Designing an antibody against a putative quinol monooxygenase

The target is a putative quinol monooxygenase from Propionivibrio sp., or possibly one domain of it.

Target sequence: MYVVTVHFQVKPEHVADFQAAMLINARSSVEKEPGCRRFDVTVDEKDPAHFFLFEVYDDEAAFQKHMTMDHFATVNRVIEPFILDKRFAMFHMVS

The binder is an antibody Fv, starting from: VH: EVQLQQSGPELVQPGASVKISCKTSGYTFTDKSIHWVKQSHGKSLEWIGGIDPRDDYTSYKQSFKDKATLTVDKSSSTAYMELNSLTSEDSAVYYCATNMNLYWGQGTLVTVSA VL: DILLTQSPAILSVSPGERVSFSCRASQSVGIDLHWFQQRINGSPRLLIEYVRNLISGIPSRFSGSGSGTDFTLTINSVESEDIADYYCQQSQGIKRTFGSGTKLEIK

Predicted complex (target, then binder):
Amino acid sequence: MYVVTVHFQVKPEHVADFQAAMLINARSSVEKEPGCRRFDVTVDEKDPAHFFLFEVYDDEAAFQKHMTMDHFATVNRVIEPFILDKRFAMFHMVS
Amino acid sequence: EVQLQQSGPELVQPGASVKISCKTSGYTFTDKSIHWVKQSHGKSLEWIGGIDPRDDYTSYKQSFKDKATLTVDKSSSTAYMELNSLTSEDSAVYYCATNMNLYWGQGTLVTVSA
Amino acid sequence: DILLTQSPAILSVSPGERVSFSCRASQSVGIDLHWFQQRINGSPRLLIEYVRNLISGIPSRFSGSGSGTDFTLTINSVESEDIADYYCQQSQGIKRTFGSGTKLEIK
Repeated sequence: MYVVTVHFQVKPEHVADFQAAMLINARSSVEKEPGCRRFDVTVDEKDPAHFFLFEVYDDEAAFQKHMTMDHFATVNRVIEPFILDKRFAMFHMVS
Repeated sequence: EVQLQQSGPELVQPGASVKISCKTSGYTFTDKSIHWVKQSHGKSLEWIGGIDPRDDYTSYKQSFKDKATLTVDKSSSTAYMELNSLTSEDSAVYYCATNMNLYWGQGTLVTVSA
Repeated sequence: DILLTQSPAILSVSPGERVSFSCRASQSVGIDLHWFQQRINGSPRLLIEYVRNLISGIPSRFSGSGSGTDFTLTINSVESEDIADYYCQQSQGIKRTFGSGTKLEIK
């Protein structure tokens, strides 16, 4: 399986807006994409403006499909002004 | 249809300031950030900065922090960029664009005469 | 700030040839890498977003690949209308960085 992790640092005044938009994206991804197995949205215990996403896809092609979806385009347009920092990483699951 | 209409060409003196407008239509103005890009003759594109119309949050490339000031007027759905203390190195075409860079203005030529 | 370096600065090819444009980031940008075309006297036009997602209306001869720090735009069979400058751009929230650009010439 193909794993994508994302860290977001968000403007403090937009944390609720970011969270609401990202939860819609997470639900849409699992519900509308057969190849999206898991999409967890977490917040740092010590920094309420730091979010960590853990996304699991069948393979890289499934993640590429995810990037073509309407909900992907929508969430990125909505959250762009809220983002102070963003870091991606990609992994292959070994367990 | 989304459109970004920029103000016309400017011929200005060194040391002066210029304010370029970018009037938007075809979408809800507060839904998209506005970005500004410089292109000197024969050179690449250079991001100047961007502004979020919802809260006026701005971000600038470091080299433009003391050169450019980005503002918006929600009532007219218009974004502005002011360039101060103009020199010949500021002579360029300046573009506005929406977030994701899907829609671009036609460009505004600024010429700083010697 | 992230630096995007494009190579070569100029590509000169014959019609029908396959051509590839290189973009290298100074640090990983994940999949936040986009490609633009700018014809002479025109505004930039988005070709590909998120490394490989072709924008509606862009011919299928254009494709993108890569991840992390190394990215490629490919035109499978170059046409005369493809004469332009090509730029990669990364995005991180509101911040943007453009690459140095590659000029495509047709022999």

The site spans a helical stretch from F63 to F82, the strand running on through L84 and K86, and a loop bearing K11, E13 and H14. All structures and outcomes here are model predictions; none comes from an experiment. Binder residues are marked heavy or light and numbered sequentially along each chain, without an antibody numbering scheme. Unmarked residues are the target's. Each variant is made from, and compared with, the incumbent, the best design so far.

1. What does light R52→G, in CDR-L2, do? It brings a predicted gain and becomes the incumbent. The arginine lies against Q64 and hydrogen-bonds to it, whereas glycine has no lasting target contact. Elsewhere, heavy N99 gains hydrogen bonds to R77, including a backbone one. Removing the long side chain may let the antibody settle more favorably.

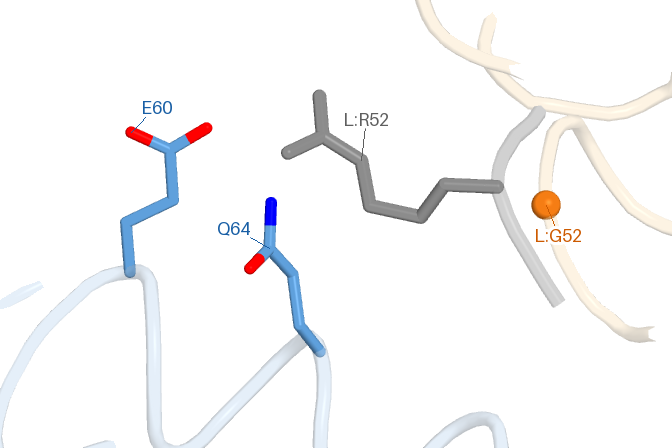
Light R52→G near E60 and Q64, with the old side chain gray, the new one orange and target residues blue, as in all close-ups. Each close-up shows one of several predicted models, with close polar atoms joined by dashes; the text follows the consensus of the predictions, so the two can differ.

2. How does light E49→D, in the framework, fare? Computed binding goes down sharply, and the incumbent stays. The glutamate forms a salt bridge with R77; with aspartate, the antibody cannot be placed reliably. The charge is unchanged, so the likely problem is reach, aspartate being one carbon shorter.

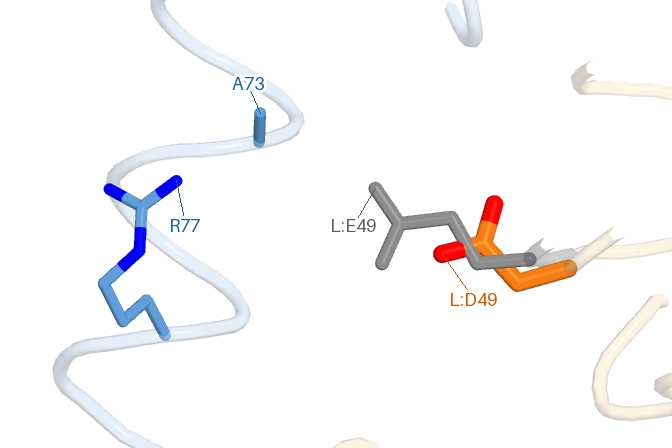
Light E49→D, shown with A73 and R77.

3. What follows from heavy D55→R, in CDR-H2? The result is a large predicted loss. The aspartate sits near the similarly charged E13, which might seem to invite a positive residue, yet arginine leaves the binding geometry uncertain. K11 is also nearby, so the mutation may simply introduce a different repulsion, along with extra bulk.

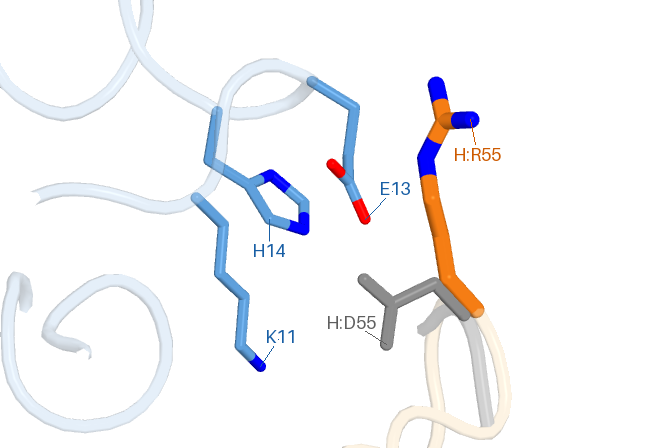
Heavy D55→R, overlaid on the earlier design's pose, with K11, E13 and H14.

4. What about heavy R54→Y, in the same loop? It is predicted to diminish binding greatly. Both side chains rest against H14, and heavy N99 loses a hydrogen bond to R77. These small differences do not account for the size of the drop, though arginine's charge or flexibility may matter.

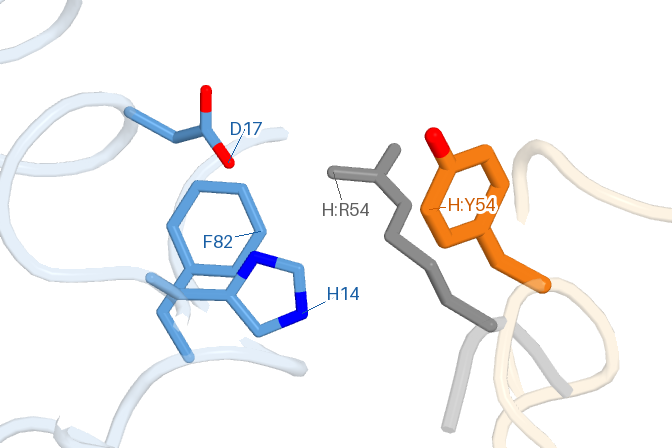
Heavy R54→Y beside H14, D17 and F82.

5. What happens with light Y50→H, in CDR-L2? Computed binding falls steeply. The tyrosine lies against F72 and N76, while the histidine variant has no dependable placement. A smaller, more polar ring probably covers this partly hydrophobic helix surface less well.

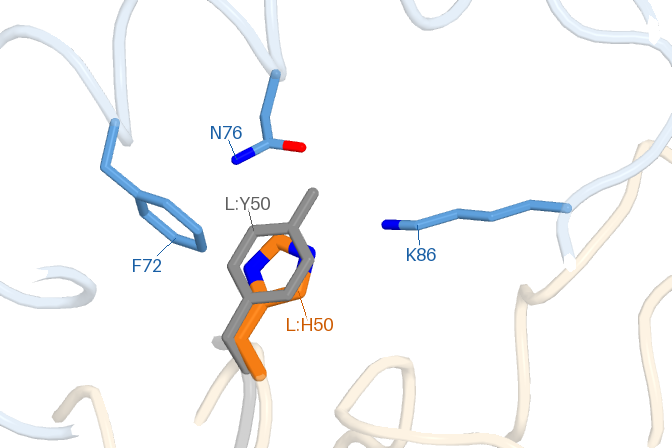
Light Y50→H, shown with F72, N76 and K86.

6. How does light R96→H, in CDR-L3, compare? It gives a predicted loss. Arginine makes a salt bridge with E80, which histidine only grazes, and heavy N99 loses its hydrogen bonds to R77. Histidine is shorter and mostly uncharged at neutral pH, so it is likely a poor partner for this glutamate.

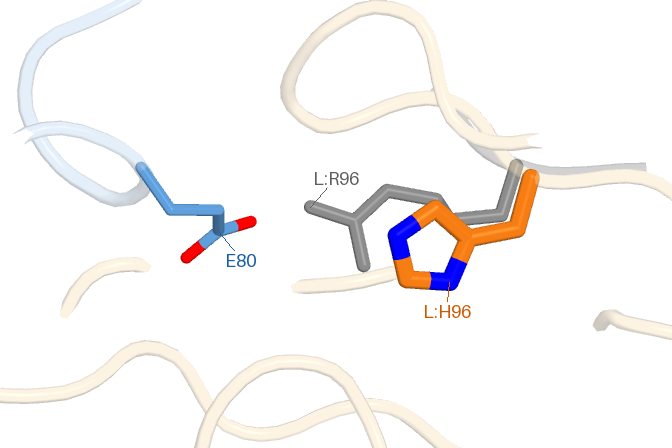
Light R96→H next to E80.

7. What is the effect of heavy M100→T, in CDR-H3? A large predicted loss follows. Methionine nestles against R77 and E80; with threonine, the model finds no convincing arrangement of the complex. The short, branched side chain presumably cannot fill the space that a long, flexible one does.

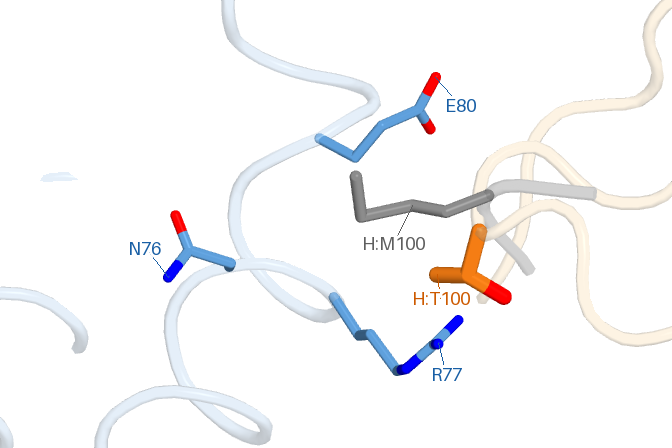
Heavy M100→T, overlaid on the earlier design's pose, with N76, R77 and E80.

8. Where does light D32→E, in CDR-L1, lead? Computed binding goes down a long way. The aspartate lies against K86 and forms a salt bridge with it, but the glutamate variant's position on the target is unresolved. As at light 49, keeping the charge is not enough; here the extra carbon may crowd a closely fitted pair.

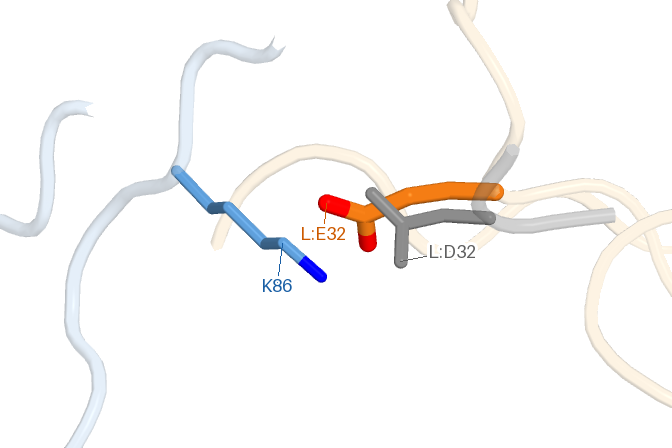
Light D32→E, overlaid on the earlier design's pose, with K86.

9. What comes of heavy D55→Y? It is predicted to diminish binding. Tyrosine removes the like-charge pairing with E13 and lies against E13 and H14. However, heavy R54 loses its contact with H14, and heavy N99 its hydrogen bonds to R77. Taken with the arginine variant, this suggests that a small, acidic residue suits the spot near K11 despite E13.

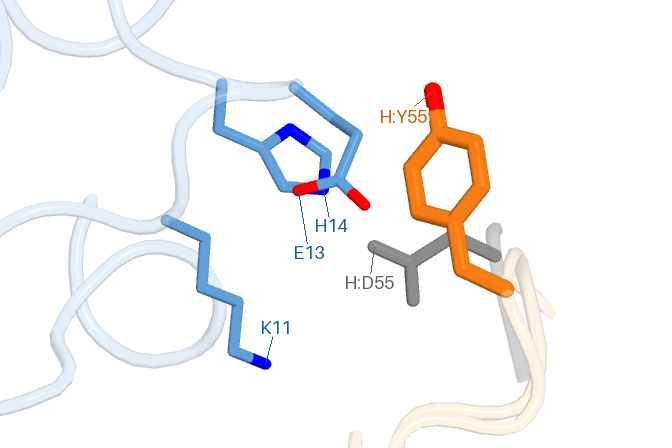
Heavy D55→Y among K11, E13 and H14.

10. How does light I31→V, in CDR-L1, turn out? Computed binding is about level, and the incumbent stays. Isoleucine touches F63, M67, F72 and F88, while valine keeps only M67 and F88. Light Q92 gains a hydrogen bond to D85, and heavy N99 loses one to R77. This hydrophobic patch appears to accept either branched side chain.

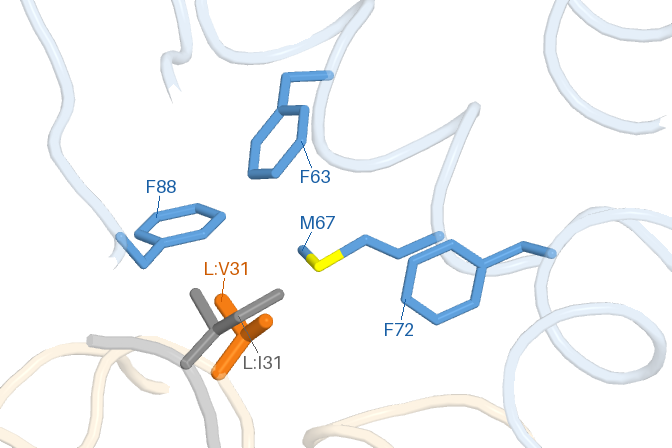
Light I31→V, shown with F63, M67, F72 and F88.

11. What does heavy D52→Y, in CDR-H2, do? It is predicted to boost binding greatly and becomes the incumbent, keeping light G52. The aspartate's salt bridge with K11 gives way to tyrosine packing against P81 and F82, while heavy R54 loses contact with H14. Aromatic rings fit well against proline and phenylalanine, and covering them is probably worth more than the ion pair.

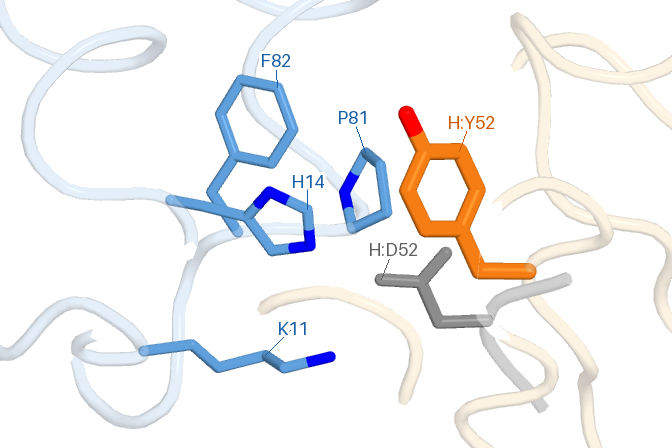
Heavy D52→Y, shown with K11, H14, P81 and F82.

12. What happens with light G93→F, in CDR-L3? It produces a large predicted loss. Glycine only brushes E80 and I83, and with phenylalanine no trustworthy binding geometry emerges. There may be no room for a side chain, or the loop may need a backbone shape that glycine adopts most easily.

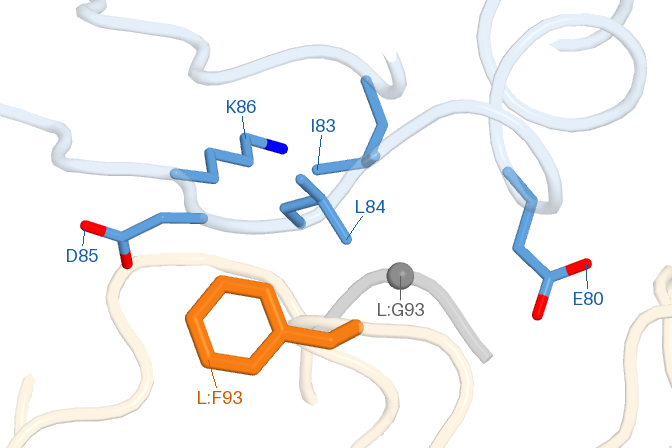
Light G93→F near E80 and the stretch from I83 to K86.

13. How does heavy M100→Y fare? Computed binding goes down. In this incumbent, methionine touches N76, R77 and E80; tyrosine keeps only the last two. Heavy N99 loses its backbone hydrogen bond to R77, although light Q92 gains a hydrogen bond to D85. Methionine seems to mold to this helix better than either a rigid ring or the short threonine.

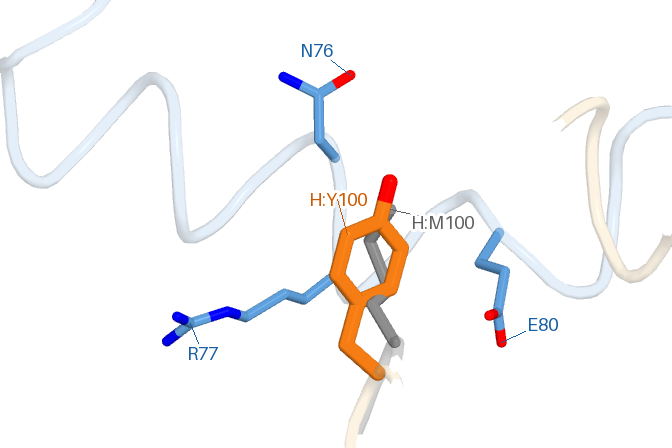
Heavy M100→Y beside N76, R77 and E80.

14. What about light N53→R, in CDR-L2? It yields a predicted gain and becomes the incumbent, joining light G52 and heavy Y52. Asparagine touches M67 and hydrogen-bonds to its backbone. Arginine bonds to the backbone of M67, T68 and M69 and lies against T68, while light I31 picks up contact with F72. Its reach and multiple donors probably suit the carbonyl oxygens exposed where this helix ends.

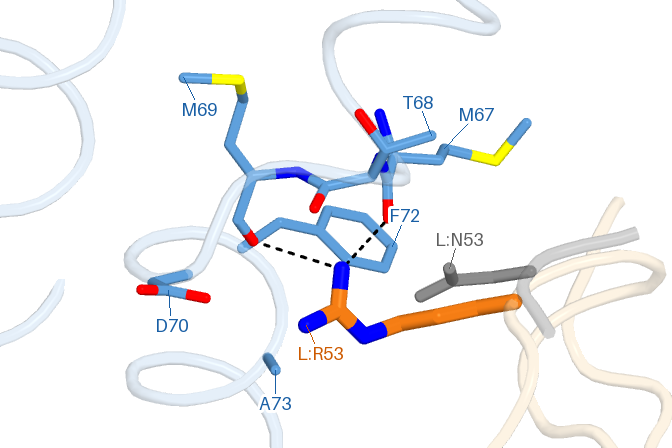
Light N53→R, shown with M67, T68, M69, D70, F72 and A73.

15. What is the effect of heavy Y52→D? Computed binding drops sharply. Tyrosine's contacts with H14, P81 and F82 are exchanged for the salt bridge with K11. Heavy R54 gains contact with H14 and a salt bridge with D17, while light I31 loses F72. Even with two added ion pairs the reversal does poorly, reinforcing the case for a ring here.

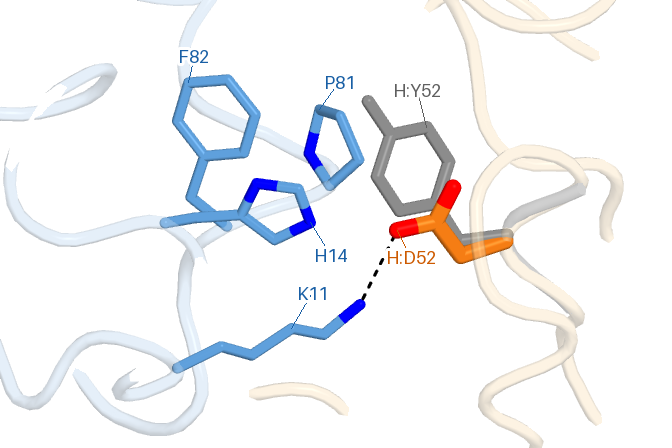
Heavy Y52→D, shown with K11, H14, P81 and F82.

16. And heavy Y52→F? Predicted binding is essentially unchanged, so tyrosine is kept. Phenylalanine touches the same H14, P81 and F82, and heavy R54 gains a salt bridge with D17. The ring appears to do the work, with little need for the hydroxyl.

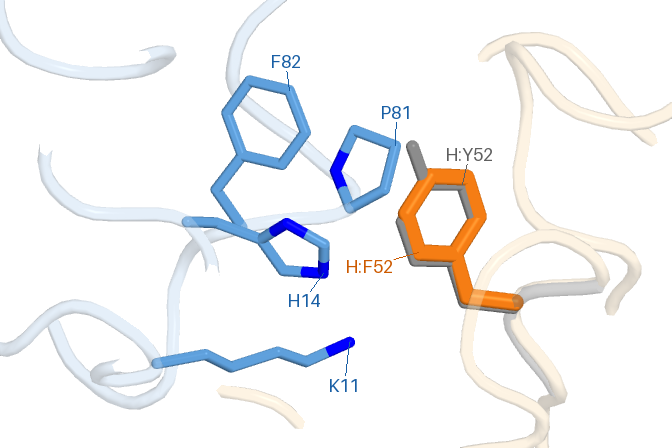
Heavy Y52→F among K11, H14, P81 and F82.

17. What follows from light G93→I? It is predicted to diminish binding severely. Glycine skims L84, D85 and K86, whereas isoleucine makes no persistent target contact. Next door, light I94 loses both its packing against L84 and its backbone-to-backbone hydrogen bond with that residue. As with phenylalanine, a bulky side chain seems to keep the loop from lying along the target's strand.

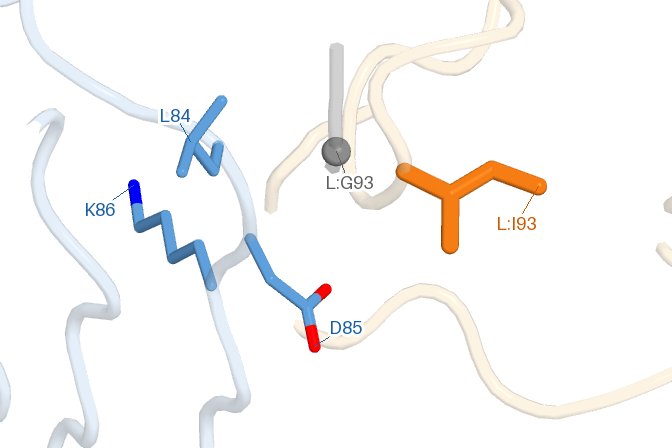
Light G93→I beside L84, D85 and K86.

The best design overall is variant 14, which carries light R52→G, heavy D52→Y and light N53→R. It shows a large predicted gain over the start, and its interface is modelled with confidence.

Final sequence: VH: EVQLQQSGPELVQPGASVKISCKTSGYTFTDKSIHWVKQSHGKSLEWIGGIYPRDDYTSYKQSFKDKATLTVDKSSSTAYMELNSLTSEDSAVYYCATNMNLYWGQGTLVTVSA VL: DILLTQSPAILSVSPGERVSFSCRASQSVGIDLHWFQQRINGSPRLLIEYVGRLISGIPSRFSGSGSGTDFTLTINSVESEDIADYYCQQSQGIKRTFGSGTKLEIK

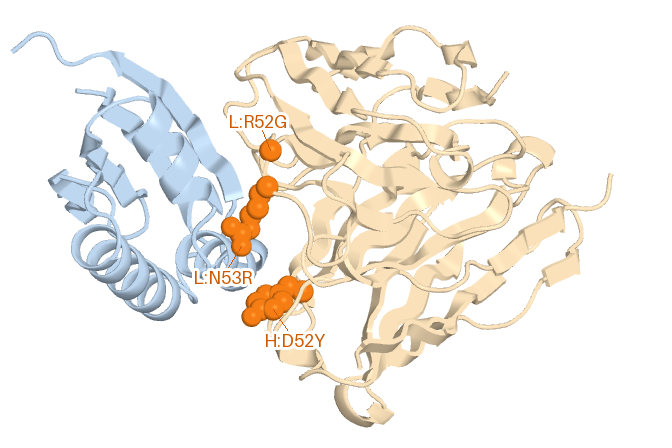
The final complex, with the target pale blue, the binder pale orange and side chains that differ from the start as orange spheres.

For this target, the predictions favor an aromatic ring at heavy 52, tyrosine or phenylalanine, over H14, P81 and F82. They favor arginine at light 53 for the backbone of M67 to M69, with glycine rather than arginine at light 52. Along the helical face, they prefer tyrosine at light 50 against F72 and N76, and flexible methionine at heavy 100 against R77 and E80. At light 31, either isoleucine or valine serves the patch around M67 and F88.

The charged anchors do best with partners of matching length: light E49 for R77, light D32 for K86 and light R96 for E80. E80 also takes hydrogen bonds from heavy S33 and H35, which were not varied. Heavy R54 is worth keeping, as is heavy D55, which in the final model pairs with K11 and hydrogen-bonds to H14. Glycine at light 93 appears to let light I94 bond to the strand at L84.

The predictions argue against bulk at light 93 or heavy 55, aspartate at heavy 52, histidine at light 50 or 96, and swapping aspartate and glutamate in the light-chain salt bridges.